# Shaping a minibinder for the Pathogenicity locus protein

Target, the Pathogenicity locus protein: MQQRTALPFPPPSRYIPPMSKTESIRNLKRIPGVGPSLSEDLYRLGFTSVSALADQDPQAMYDRLMELEGCHVDRCVLYVFRCAVYFASETQHDPARLKWWNWKDQS

Starting minibinder, 81 residues: GEPEKIIRKMIEKMKKDPDYKKMLKFIMIYGGLEDEENLELAAEEVKEMFDLPDDSVDDVKRVLKLFLDNPELFRAVLAAQ

Backbone model:
Amino acid sequence: MQQRTALPFPPPSRYIPPMSKTESIRNLKRIPGVGPSLSEDLYRLGFTSVSALADQDPQAMYDRLMELEGCHVDRCVLYVFRCAVYFASETQHDPARLKWWNWKDQS
Amino acid sequence: GEPEKIIRKMIEKMKKDPDYKKMLKFIMIYGGLEDEENLELAAEEVKEMFDLPDDSVDDVKRVLKLFLDNPELFRAVLAAQ
């Protein structure tokens, strides 16, 4: 016999089970320019969700990724990280700034 | 045809701003374009990067497939003057 209980709706967010790696990867892929490879890299850096990127330092993220890889990482990854931190840090976005190629170095 | 026109517009922009060569290479190498969903996303990005018509996404996708299937063509496009 199965008894249905009504629970208070919803519990506070701190009671939500931690995201699985698969769920984290899906969430991180919401970031412009972040596909399968970069979402895995962000996860390896310790970011389990888009909100975890808020106010992070893109240069530090890029430098740490190169340390983890043990080799040079394409500089366009830094541009994607700049865009990603912007995406995560603001509640409203300029559409042009959601294009990661607009975060290239200025020459 | 349409793929040739797209390639010419890409070459024009890359001549004006060589950073676009680097960014296109990044998309081709790191974009996971063997997966159809990723290829569609890359085509949208390339369309916007190179100021191509809104209705050209399918043609851009064809160009990216040509580059994947013909690495020597891609190298020639990057080297074009």

The target site includes two tryptophans, Trp100 and Trp101, near Lys104; a largely hydrophobic patch around Cys76 and Val77; and a stretch from Lys29 to Leu38. The binder meets it mainly through helices 2 and 3.

Every structure and outcome here is predicted, and none is measured. Each round makes swaps in the template, the best binder so far.

## The tryptophan face and its neighbours

Problem, round 1: Is the Asp19→Tyr/Glu45→Asp variant a weaker or stronger partner?

Solution: Far weaker, by prediction. On helix 2, Tyr19 still touches target Lys104 but lacks the charge for aspartate's salt bridge. On helix 3, the shorter Asp45 keeps the hydrogen bond to target Trp100, so the lost bridge is the more visible suspect.

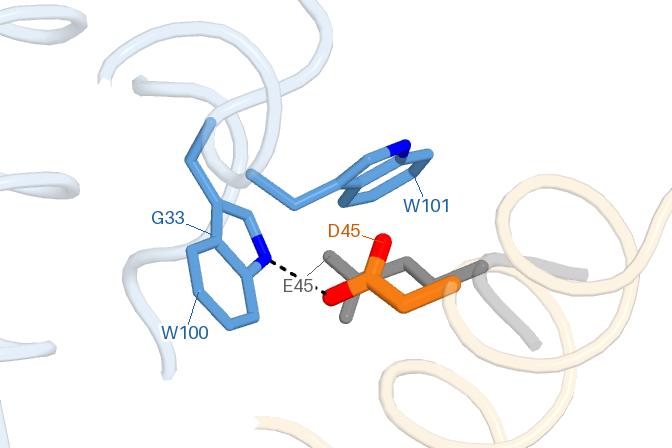
Glu45→Asp near Trp100 and Trp101, with the old side chain gray, the new one orange and target residues blue. These views use one predicted model apiece and draw its polar contacts as dashes; the description keeps to bonds found in a majority of the models.

Problem, round 2: Is Met23→Arg/Glu48→Asp bad news for binding?

Solution: Yes, predicted binding suffers badly, and no reliable complex emerges. Met23 on helix 2 nestles against target Cys76, Lys104 and both tryptophans, while Glu48 touches Trp101. Burying arginine's charge there may be costly.

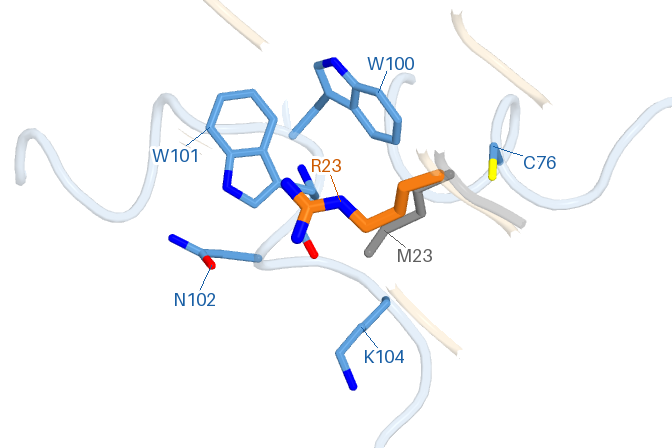
Met23→Arg laid onto the template's pose, beside target Cys76, Trp100 and Trp101.

Problem, round 3: Is Phe26→Leu/Met49→Val harmful or helpful?

Solution: Very harmful, as modelled, with the binder's placement uncertain. Phe26 on helix 2 covers target Asp74, Cys76, Val77 and Trp100, and Met49 on helix 3 meets Trp101. Smaller side chains probably leave gaps.

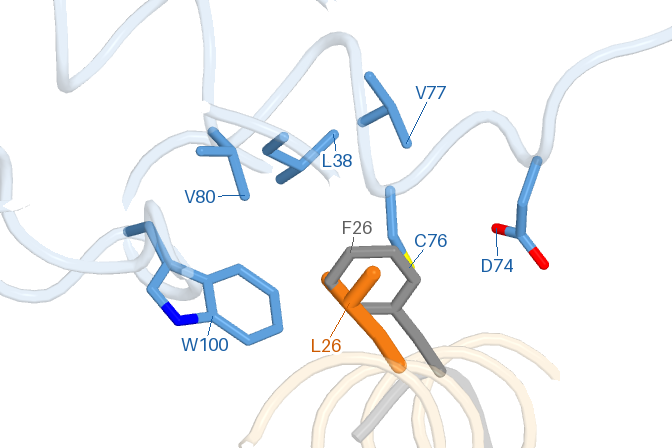
Phe26→Leu among target Cys76, Val77 and Trp100.

Problem, round 4: What would you anticipate from Met23→His/Phe26→Leu/Ile27→Glu?

Solution: A steep predicted decline, without a trustworthy pose. All three original residues touch target Trp100. Losing the phenyl ring or bringing a charge against that tryptophan could each hurt.

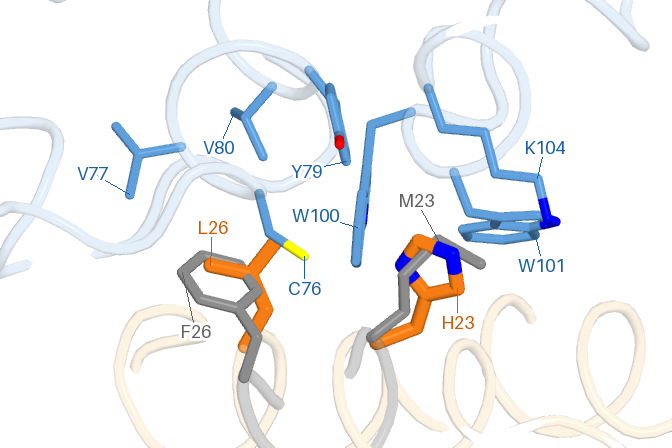
Phe26→Leu/Met23→His near target Cys76, Tyr79 and Trp100.

Problem, round 5: Does Phe26→Tyr/Glu45→Lys/Met49→Trp make a weaker or stronger partner?

Solution: Much weaker, the prediction says. The swaps add bulk and reverse a charge beside the target tryptophans. Crowding is plausible, but there is no dependable structure to check.

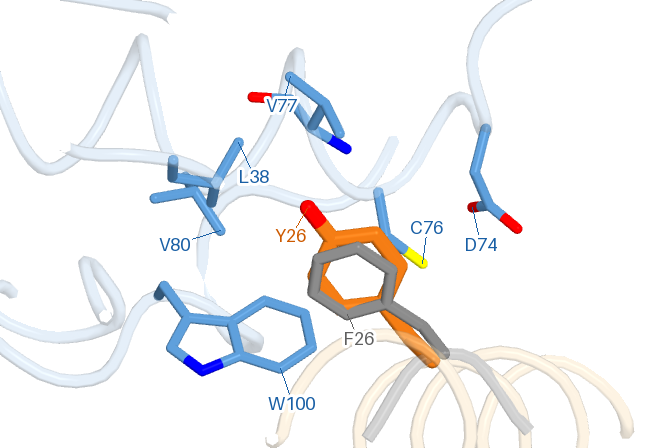
Phe26→Tyr laid onto the template's pose, near target Cys76, Val77 and Trp100.

Problem, round 6: Does Asp19→Asn/Phe26→Tyr spell trouble?

Solution: Yes, computed binding falls sharply. Neutral Asn19 gives up the salt bridge to target Lys104, and binder Asp17 loses its bridge too. Tyr26 trades target Asp74 for Val80, perhaps pushing its hydroxyl into greasy surroundings.

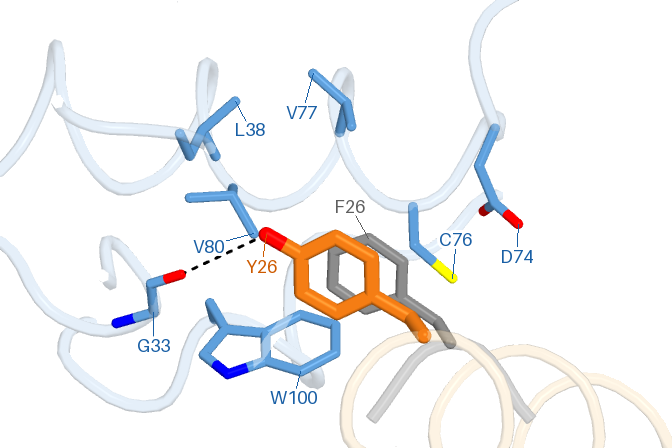
Phe26→Tyr beside target Asp74, Val77 and Val80.

Problem, round 7: Does Asp17→Met/Ile27→Met/Glu45→Arg harm or help?

Solution: It greatly harms predicted binding and leaves the pose unresolved. Methionine cannot replace the salt bridge from loop residue Asp17 to target Lys104, and Arg45 cannot accept a hydrogen bond from target Trp100 as glutamate can. Either might matter, as might reshaping position 27.

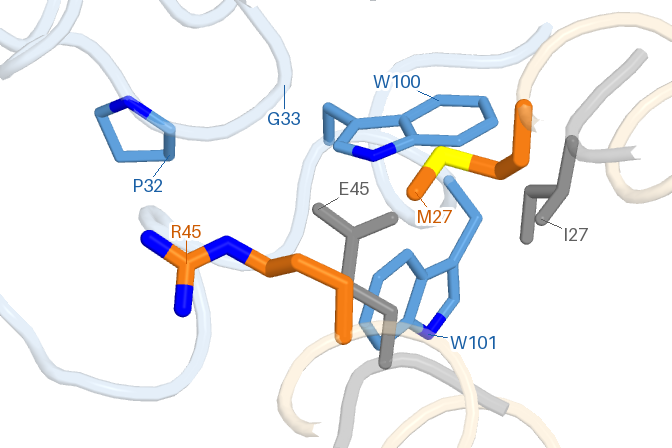
Glu45→Arg/Ile27→Met around target Trp100 and Trp101.

Problem, round 8: If you try Glu45→Gln/Glu48→Asp, what should you expect?

Solution: A predicted improvement, and this becomes the template. Gln45 keeps the hydrogen bond to target Trp100, and both residues still lean on Trp101. The unchanged contacts don't explain the gain, though a neutral amide may be easier to bury than a carboxylate.

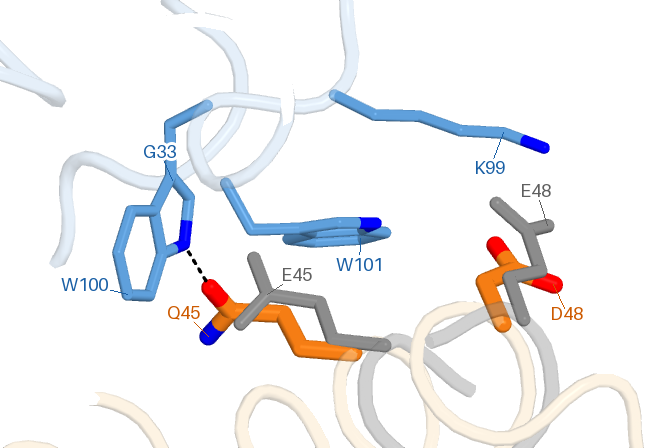
Glu45→Gln/Glu48→Asp beside target Lys99, Trp100 and Trp101.

## The Lys29 to Leu38 stretch and the central patch

Problem, round 9: Is the Met23→His/Asn38→Asp variant weaker or stronger?

Solution: Apparently neither in the model, so the template stays. His23 keeps the target tryptophans and exchanges Cys76 for Tyr79. On helix 3, Asp38 stays against target Pro36 and adds a hydrogen bond to Ser37. A new bond is no guarantee of a net gain.

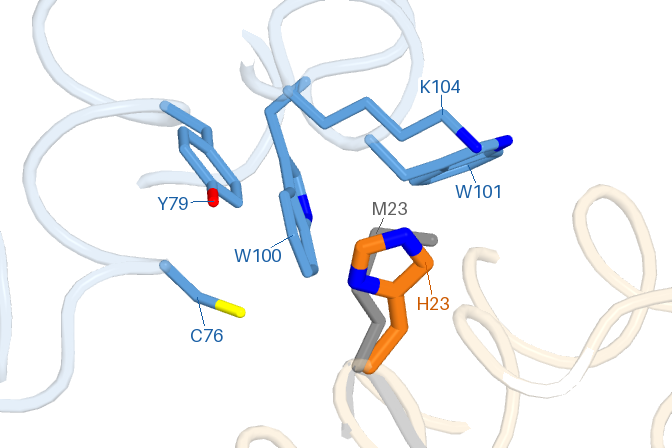
Met23→His among target Cys76, Tyr79, Trp100 and Trp101.

Problem, round 10: Is Phe26→Val/Leu41→Pro bad news?

Solution: Yes, modelled binding suffers heavily. Val26 no longer reaches target Val77. Leu41 only grazes target Gly35, so proline removes little contact, but it lacks a backbone NH and may distort helix 3.

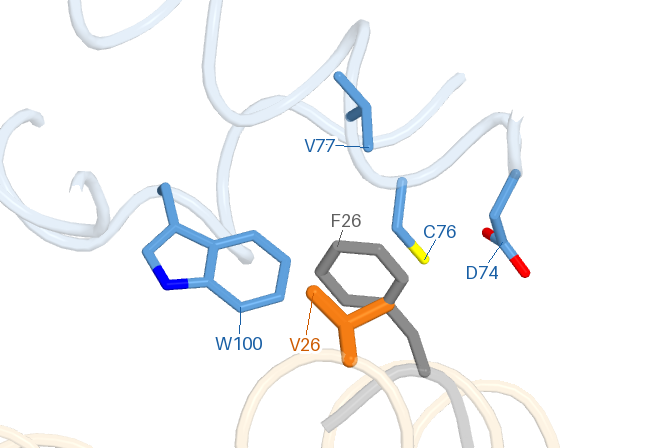
Phe26→Val near target Cys76, Val77 and Trp100.

Problem, round 11: Is Asn38→Asp/Leu41→Lys harmful or helpful?

Solution: Helpful, by prediction, and both swaps join the template. Asp38 keeps target Pro36 and forms a salt bridge with Lys29. Lys41 replaces leucine's glancing touch with a hydrogen bond to the backbone of that same Lys29. Polar partners seem to suit this edge.

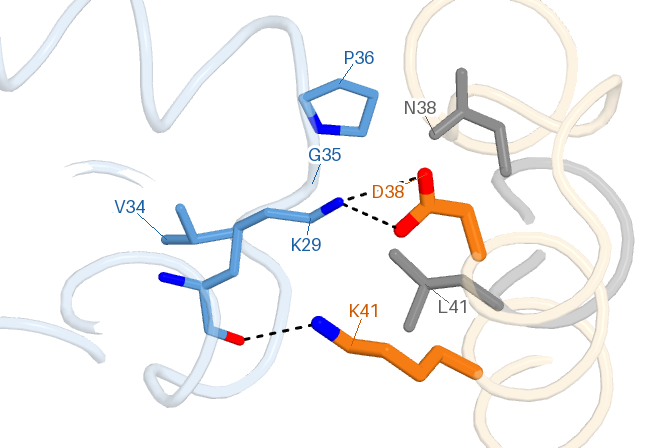
Asn38→Asp/Leu41→Lys beside target Lys29 and Pro36.

Problem, round 12: What outcome would you anticipate for Ile27→Pro/Asp38→Tyr?

Solution: A large computed decline. Pro27 loses isoleucine's hold on target Trp100 and may bend helix 2. Tyr38 spreads over target Val34, Gly35 and Pro36 but forfeits the Lys29 salt bridge.

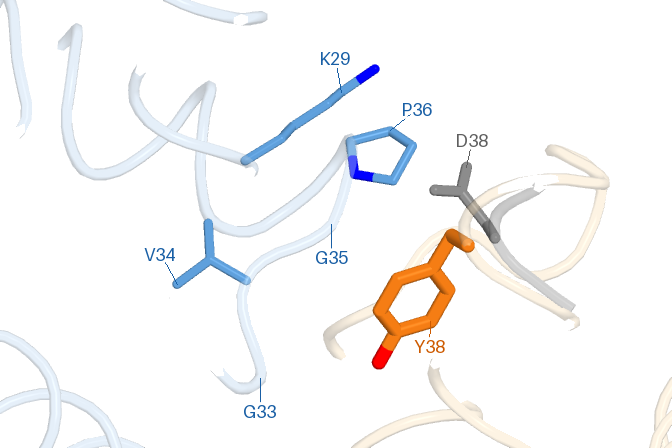
Asp38→Tyr near target Lys29, Val34, Gly35 and Pro36.

Problem, round 13: Does Phe26→Ala/Gly31→Tyr give a weaker or stronger partner?

Solution: Weaker, as modelled. Where Gly31 on helix 2 only brushes target Pro36, tyrosine lies across Gly33 and Gly35 and hydrogen-bonds to the Val34 backbone. But Ala26 retains only target Cys76 from the ring's broad footprint, a loss that probably outweighs those additions.

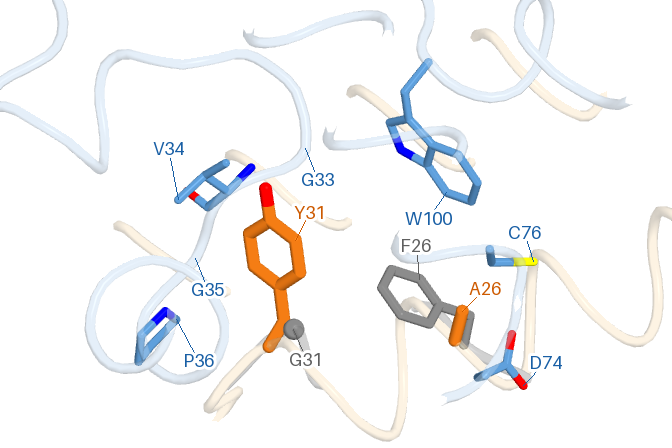
Phe26→Ala/Gly31→Tyr with target Gly33, Val34, Gly35 and Cys76.

## From the tryptophans to the glycine loop

Problem, round 14: Is Gln45→Met/Asp48→Val bad news for binding?

Solution: Yes, predicted binding drops steeply, and the binder shifts position. Val48 still touches target Lys99 and Trp101. Met45 rests on both target tryptophans but loses the Trp100 hydrogen bond, which may help hold the binder in register.

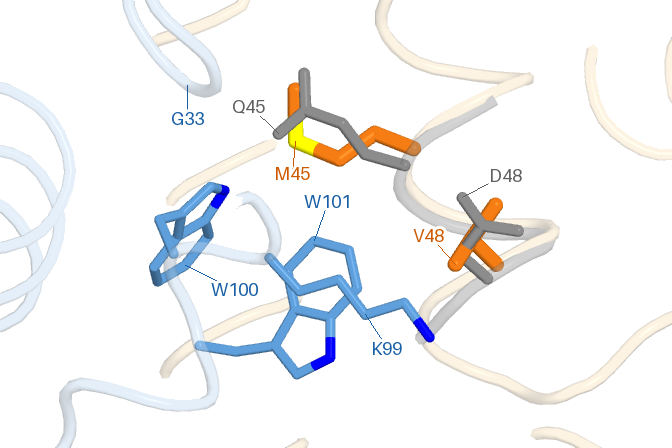
Gln45→Met/Asp48→Val beside target Lys99, Trp100 and Trp101.

Problem, round 15: Does Met14→Phe/Met23→His/Ala42→Phe harm or help?

Solution: It helps computed binding, and all three swaps enter the template. Phe42 on helix 3 reaches target Gly33 and Gly35, where alanine makes no lasting contact; glycines leave the backbone open to a flat ring. His23 keeps the target tryptophans and gains Tyr79 while releasing Cys76 and Lys104. Position 14, on helix 1, has no stable target contact either way. Phe42 is a tempting explanation, but this round doesn't isolate it.

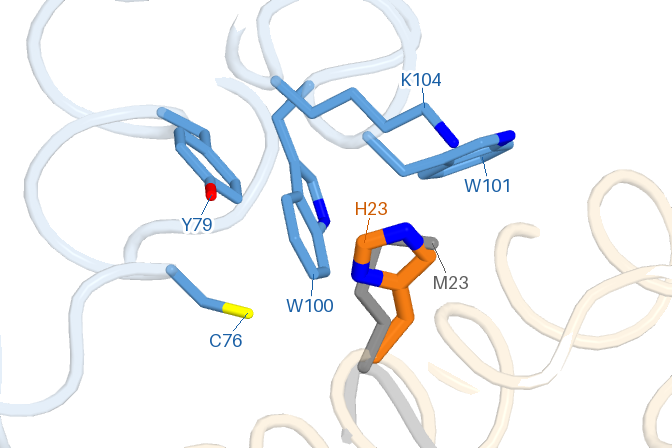
Met23→His near target Tyr79, Trp100 and Trp101.

Problem, round 16: If you try Lys22→Glu/Phe42→Ile, what should you expect?

Solution: A predicted decline, so the template stands. Ile42 loses the target's glycine loop, and binder Lys41 loses hydrogen bonds to the backbone of target Ile31 and Val34. Position 22 on helix 2 only skims target Cys76 before and after. That points toward the missing ring, though the charge reversal may contribute.

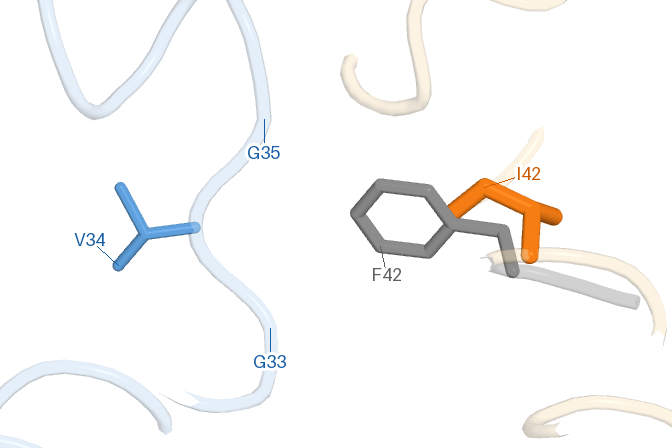
Phe42→Ile beside target Gly33, Val34 and Gly35.

## The whole interface

The best design comes from round 15 and is predicted to bind far better than the start. It carries Met14→Phe/Met23→His/Asn38→Asp/Leu41→Lys/Ala42→Phe/Glu45→Gln/Glu48→Asp.

Final sequence: GEPEKIIRKMIEKFKKDPDYKKHLKFIMIYGGLEDEEDLEKFAEQVKDMFDLPDDSVDDVKRVLKLFLDNPELFRAVLAAQ

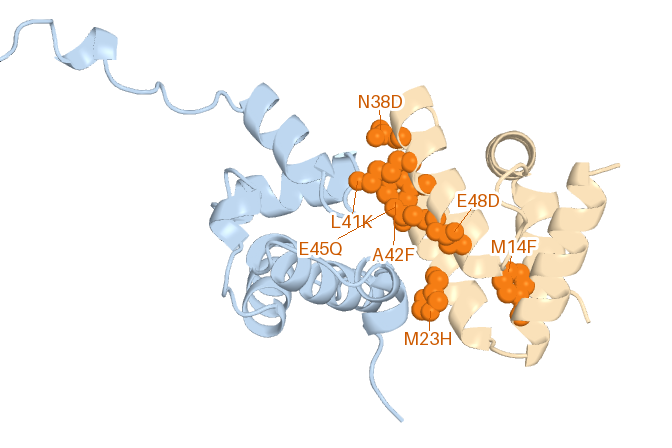
The final complex, with the target pale blue, the binder pale orange and side chains that differ from the start as orange spheres.

At the centre, the predictions favor Phe26 against the target's hydrophobic patch, supported by binder Tyr30, with nonpolar Ile27 and Met49 at the target tryptophans. Position 23 accommodates methionine or histidine. Position 45 seems to need a hydrogen-bond partner for target Trp100, and fares best as glutamine paired with binder Asp48.

Around the rim, they favor acidic Asp17 and Asp19 facing target Lys104, and Asp38 facing target Lys29. Binder Lys41 offers hydrogen bonds to the target backbone, and aromatic Phe42 covers the glycine loop.

Since swaps always come in groups, the cautions are inferences. The predictions argue against replacing Phe26, giving up the salt bridges, putting proline in the interface helices, or bringing positive charge to positions 23 and 45.